Antibody Fv design against a hemerythrin-like protein

A phenylalanine, sharing a helix with a run of acidic side chains, marked the site on the target, a hemerythrin-like domain-containing protein from Candidatus Campbellbacteria. All structures and binding effects described here came from computation, with none measured in an experiment.

Target sequence: MMLIKWKEEYSVNVKEIDEQHQHLISMINQLYKNISNVSLDEILLAQTLDELIEFAKNHFGTEEKYFDKFGYPEAEHHKSIHRLFTEKISLFKEGYKNKKVKISFDLIDFLEDWFLNHLASEDKKYTKFFNEHGLY

Starting antibody Fv: VH: EVKLEESGGGLVQPGGSMKLSCVASGFTFRNYTMNWVRQSPEKGLEWVAEIARKADGYGTHYAESVKGRFTISRDDSKSSVYLQMNNLRPEDTGIYYCTRSLGKIILYWGQGTLVTVSA VL: DIVLTQSPASLAVSLGQRATISCRASESLLDDNIYFLNWFQQKPGQPPKLLIYSGANLQSGVPARFSGSGSGTDFSLNIHPMEEDDIAMYFCQQNLELPYTFGGGTKLEIK

Residues were numbered sequentially along each chain, without an antibody numbering scheme. In the starting model, CDR-H3 lay against target Phe105, while other heavy-chain contacts reached target Asp109, Glu112, Asp113 and Asn117. The light chain covered the target's N-terminus and its stretch from Lys33 to Leu40.

Candidate 1. With heavy-chain R30L and light-chain N57M, the predicted association with the target deteriorated. Leucine lost the arginine's hydrogen bond to target Asn117. Methionine still lay against target Leu40 but gave up the asparagine's bond to the backbone of target Ile35. Either loss of a polar contact could have contributed, and the starting design was retained.

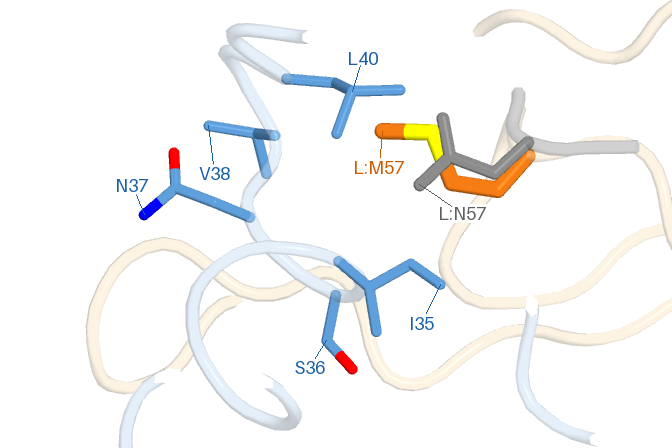
Light-chain N57M near target Ile35 and Leu40, with the old side chain in gray, the new one in orange and target residues in blue. The close-ups each come from a single predicted structure, whose polar contacts are dashed; the discussion ignores those that don't recur across predictions.

Candidate 2. The variant with heavy-chain S101Q and light-chain N57R was expected to bind on par with the starting design. Neither serine nor glutamine at heavy-chain 101 engaged the target consistently. The arginine extended backbone hydrogen bonding from target Ile35 to Asn37 and Val38, while light-chain Tyr53 lost its packing against target Ile35. The added bonds brought no net gain, and neither change was kept.

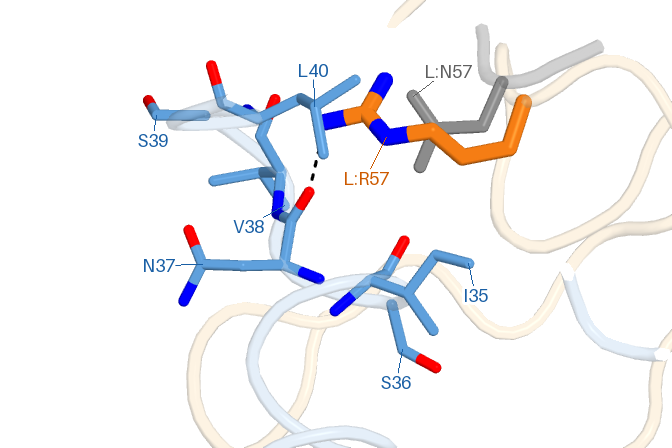
Light-chain N57R beside the target stretch from Ile35 to Leu40.

Candidate 3. Engineered into the starting design, heavy-chain R100Y and light-chain S60F greatly loosened predicted binding. The arginine had formed a salt bridge with target Asp109, and the serine a hydrogen bond with target Asp106. The variant could not be placed reliably on the target, so its contacts were unknown. Aromatic rings were plausibly poor partners for these carboxylates. Both changes were dropped.

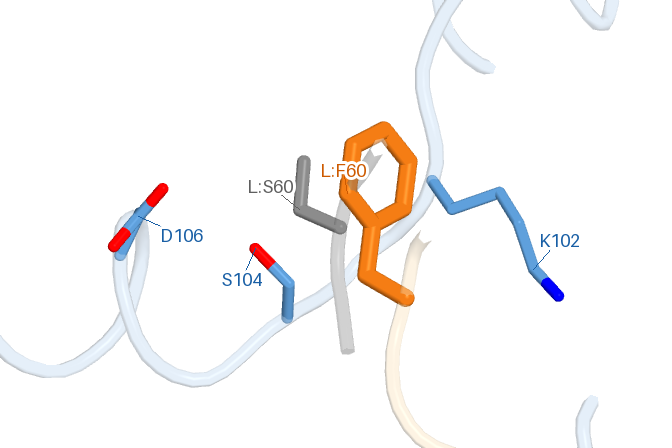
Light-chain S60F near target Lys102, Ser104 and Asp106.

Candidate 4. The model indicated that heavy-chain L102A with light-chain S60G weakened the interface. The leucine had nestled among target Leu3, Phe105, Ile108 and Asp109, whereas alanine only grazed Phe105 and Asp109. Glycine lost the serine's hydrogen bond to target Asp106. An underfilled hydrophobic patch, the missing bond or both could explain the decline, and the pair was set aside.

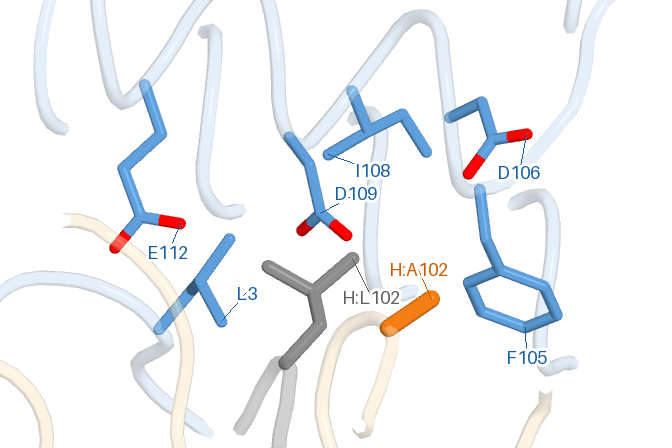
Heavy-chain L102A among target Leu3, Phe105, Ile108 and Asp109.

Candidate 5. Bearing heavy-chain N31D and G103M, the binder was predicted to bind far less strongly. The asparagine had rested on target Leu116 and hydrogen-bonded to Asn117, and the glycine had lightly brushed target Leu3 and Tyr32. No dependable arrangement of the complex emerged. Aspartate may have been repelled by the acidic helix, or methionine may have lacked room. Neither was kept.

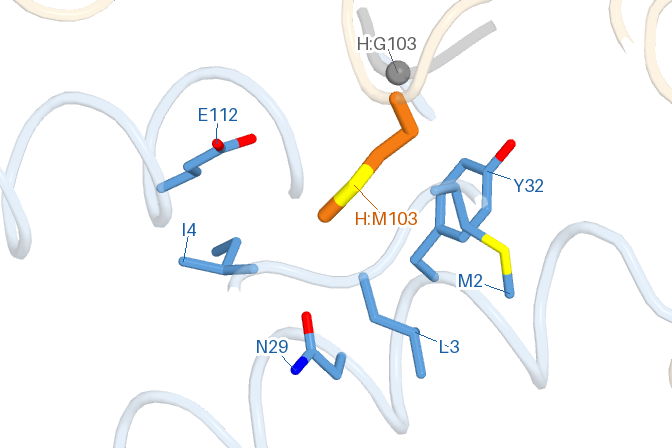
Heavy-chain G103M near target Leu3, Tyr32 and Glu112.

Candidate 6. With heavy-chain Y32R, the computed association improved. Tyrosine had packed against target Asp109 and Asp113 and hydrogen-bonded to the side chain and backbone of Asp109. Arginine preserved the backbone bond and formed salt bridges with target Asp109 and Glu112. Elsewhere, light-chain Ile34 gained contact with target Met1. The benefit of this single change most likely came from setting a positive charge between neighboring carboxylates. This became the best design so far.

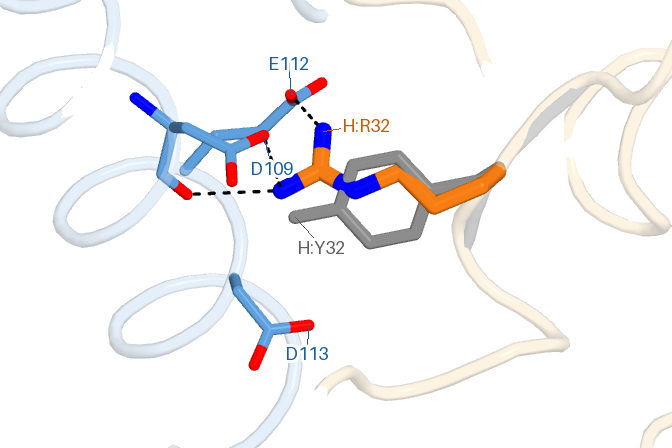
Heavy-chain Y32R facing target Asp109, Glu112 and Asp113.

Candidate 7. The light-chain N57R variant was expected to bind about as well as the best design so far. Arginine traded the asparagine's bond to the target Ile35 backbone for bonds to the backbone of Asn37 and Val38, and stayed against Leu40. Light-chain Ser54 lost its bond to the target Ser36 backbone, while heavy-chain Thr28 and light-chain Ser60 gained hydrogen bonds. Gains and losses apparently balanced, and the change was not adopted.

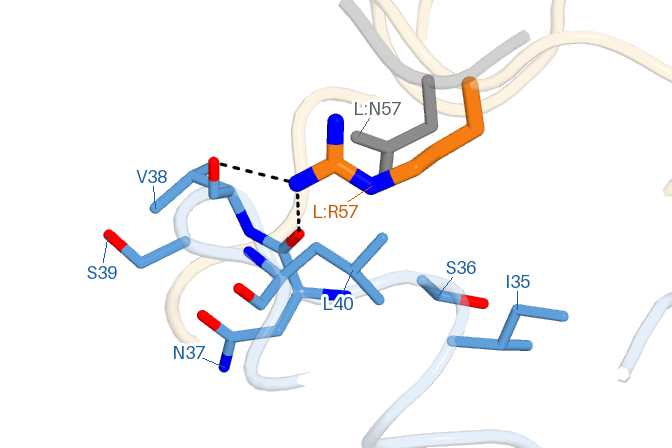
Light-chain N57R near target Ile35, Asn37, Val38 and Leu40.

Candidate 8. Built into the best design so far, heavy-chain L102I and L107S sharply loosened modelled binding. Isoleucine still met target Phe105 and Asp109 but no longer reached Leu3, and serine lost a faint contact with target Phe105. The salt bridge from heavy-chain Arg100 to target Asp109 also vanished. New light-chain hydrogen bonds to target Phe105 and Asp106 evidently did not make up for what may have been a poorly seated CDR-H3. Both changes were discarded.

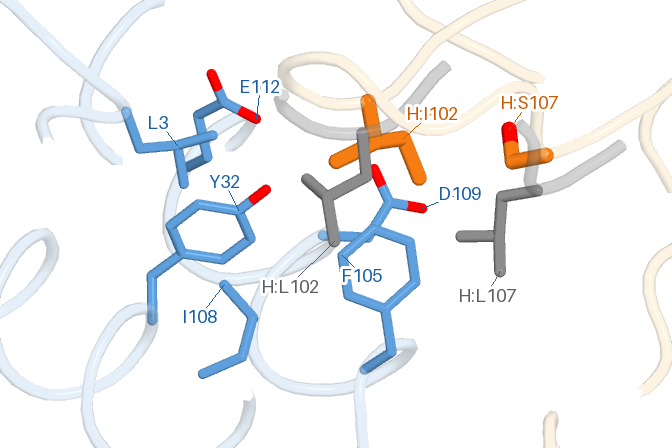
Heavy-chain L102I and L107S near target Leu3, Phe105 and Asp109.

Candidate 9. According to the model, heavy-chain N31S with light-chain I34L weakened the interface severely. Serine lost the asparagine's hydrogen bonds to target Asp113 and Asn117 and scarcely reached Leu116. Leucine kept the isoleucine's contact with target Ser36 but not with Met1. Heavy-chain Thr28 also lost its bond to target Asn117. Serine may have been too short for this polar network, although the effects of the two changes could not be separated. Neither was retained.

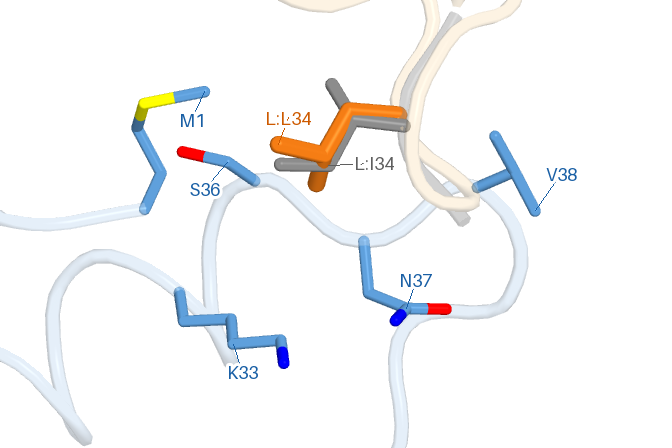
Light-chain I34L near target Met1, Ser36 and Asn37.

Candidate 10. Carrying heavy-chain A52E and light-chain N57R, the binder had essentially unchanged predicted strength. The glutamate, like the alanine before it, found no lasting partner on the target. Arginine added bonds to the backbone of target Asn37 and Val38 while holding Ile35 and Leu40. However, light-chain Ser54 again lost its bond to target Ser36, and heavy-chain Asn31 its bond to target Asp113. The design from candidate 6 stayed in place.

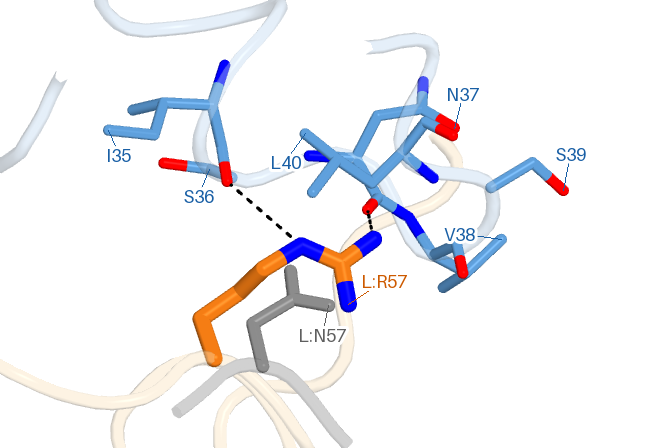
Light-chain N57R alongside target residues Ile35 through Leu40.

Candidate 11. With light-chain Y35N and Y53H, the modelled association improved. Asparagine only skimmed target Val38, where tyrosine had packed. Histidine, at a framework position, maintained the old ring's contacts with target Ile35 and Phe105. Heavy-chain Leu107 gained packing against target Asp109 and light-chain Ser60 a bond to target Asp106, while light-chain Ser54 lost its backbone bond to target Ser36. These contacts did not clearly explain the gain. Both changes were carried forward with heavy-chain Y32R.

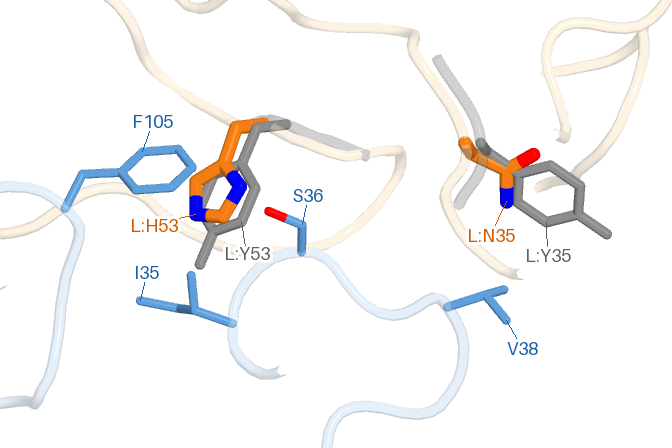
Light-chain Y53H and Y35N near target Ile35, Val38 and Phe105.

Candidate 12. The heavy-chain L102Y variant was expected to bind much more weakly than the best design so far. Tyrosine retained the leucine's partners, added packing against target Tyr32 and Glu112, and hydrogen-bonded to target Glu112 and the Ile108 backbone. The richer contacts did not account for the result. The larger, more polar ring may have strained the fit, consistent with light-chain Ser60 losing its bond to target Asp106. Leucine was kept.

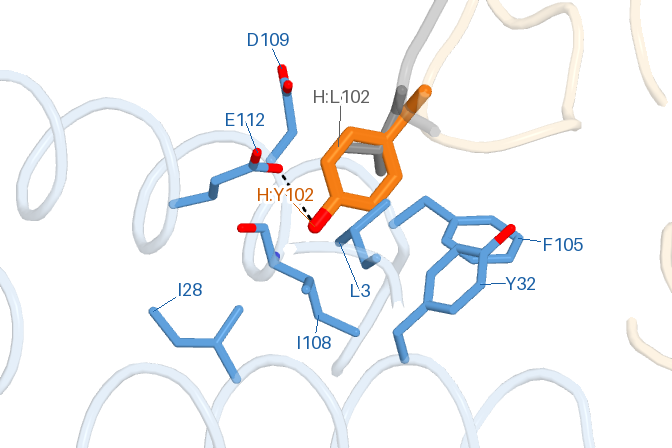
Heavy-chain L102Y among target Leu3, Tyr32, Phe105, Ile108 and Glu112.

Candidate 13. Introduced into the best design so far, heavy-chain Y108F preserved predicted binding. Tyrosine had made only glancing contact with target Asp106 and Asp109, and phenylalanine did so with Asp109 alone. The hydroxyl therefore seemed to matter little at this edge of the interface. The change was not taken up.

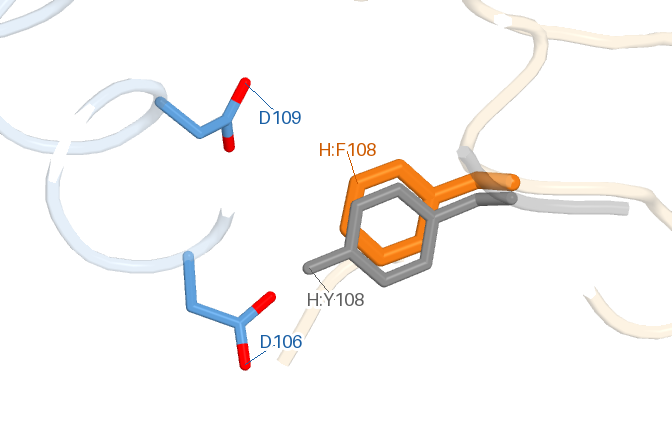
Heavy-chain Y108F beside target Asp106 and Asp109.

Candidate 14. In the model, heavy-chain R32E with light-chain I34L greatly weakened the interface. The arginine's salt bridges gave way to a negative charge close to target Asp109, Glu112 and Asp113. Leucine widened the isoleucine's contact with target Ser36 to include Met1 and Asn37. Charge repulsion was a plausible cause, but I34L had also been present in candidate 9 and could have shared the blame. Both changes were rejected.

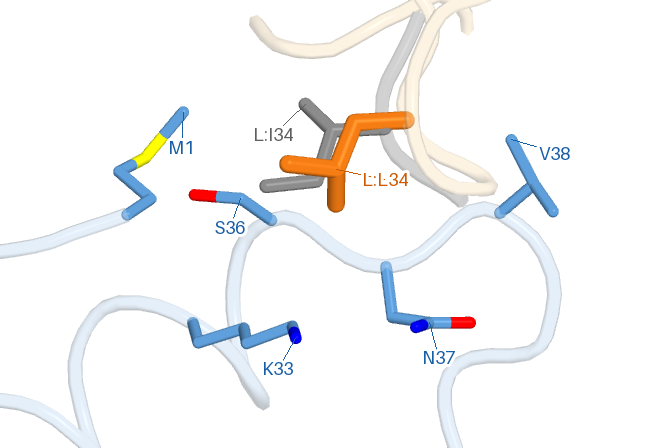
Light-chain I34L beside target Met1, Lys33, Ser36 and Asn37.

Candidate 15. Bearing heavy-chain I105T and light-chain N57R, the binder was predicted to bind more strongly. Threonine lay against target Phe105 as isoleucine had, and arginine again extended backbone bonding from target Ile35 to Asn37 and Val38. Heavy-chain Thr28 and Asn31 meanwhile lost hydrogen bonds to target Asn117. Since N57R alone had been neutral in an earlier design, the gain may have depended on the smaller, more polar threonine or on the combined setting. The pair joined the best design so far.

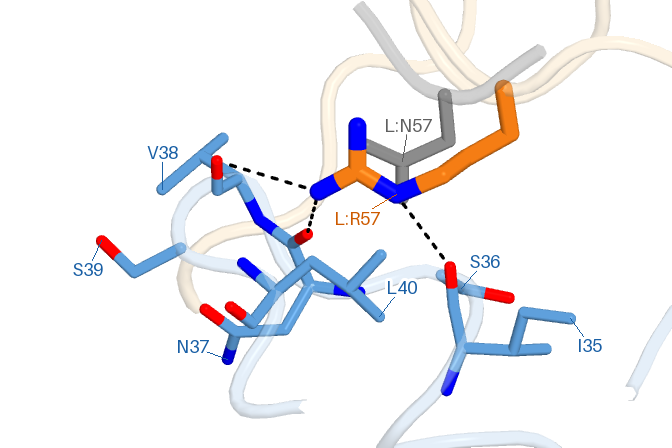
Light-chain N57R with target Ile35, Asn37, Val38 and Leu40.

Candidate 16. With heavy-chain R32N and A55W, the predicted association held about level. Asparagine gave up the salt bridges to target Asp109 and Glu112 and hardly reached Asp109. Where alanine had only brushed target Lys7, Glu9 and Tyr10, tryptophan packed against target Ile4, Tyr10 and Leu116 and bonded to the Lys5 backbone. This new packing may have offset the lost charge pairing. Neither change was adopted.

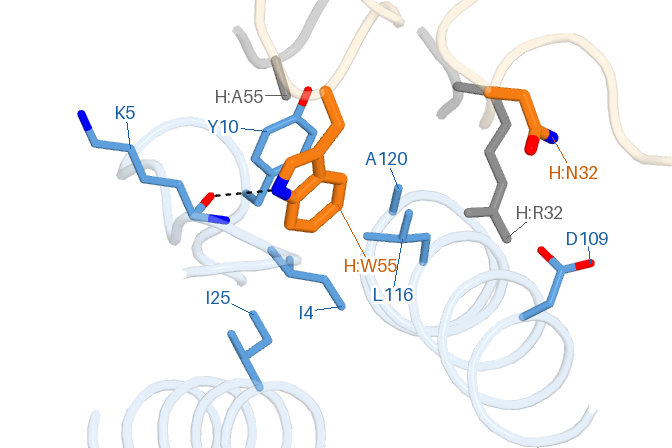
Heavy-chain A55W and R32N near target Ile4, Lys5, Tyr10, Asp109 and Leu116.

The best design overall was candidate 15, carrying heavy-chain Y32R and I105T and light-chain Y35N, Y53H and N57R. It was predicted to bind far better than the start, with a confidently modelled interface.

Final sequence: VH: EVKLEESGGGLVQPGGSMKLSCVASGFTFRNRTMNWVRQSPEKGLEWVAEIARKADGYGTHYAESVKGRFTISRDDSKSSVYLQMNNLRPEDTGIYYCTRSLGKTILYWGQGTLVTVSA VL: DIVLTQSPASLAVSLGQRATISCRASESLLDDNINFLNWFQQKPGQPPKLLIHSGARLQSGVPARFSGSGSGTDFSLNIHPMEEDDIAMYFCQQNLELPYTFGGGTKLEIK

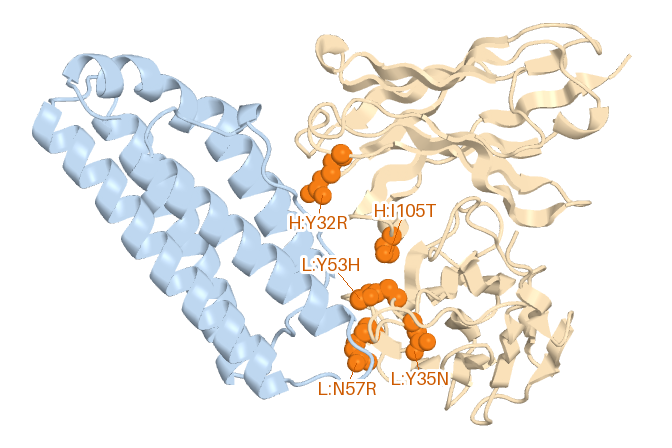
The whole final complex, with the target in pale blue, the binder in pale orange and side chains that differ from the start as orange spheres.

The predictions favored positive charge along the target's acidic helix, with heavy-chain Arg32, Arg53 and Arg100 pairing with target Asp109 and Glu112. At the hydrophobic patch of target Leu3, Phe105 and Ile108, they favored leucine at heavy-chain 102, with heavy-chain Thr105 and Leu107 and light-chain His53 also surrounding target Phe105. Hydrogen-bonding side chains held the edges: heavy-chain Thr28 and Arg30 at target Asp113 and Asn117, light-chain Ser60 at target Asp106, and asparagine or arginine at light-chain 57 along the target backbone.

The clearest thing to avoid was tyrosine at heavy-chain 102. On the weaker evidence of paired changes, the predictions also disfavored alanine or isoleucine there, acidic residues at heavy-chain 31 or 32, bulk at heavy-chain 103, leucine at light-chain 34, and removing the polar partners of target Asp106, Asp109 or Asn117. Overall, they appeared to favor matched charge and shape over simply adding contacts.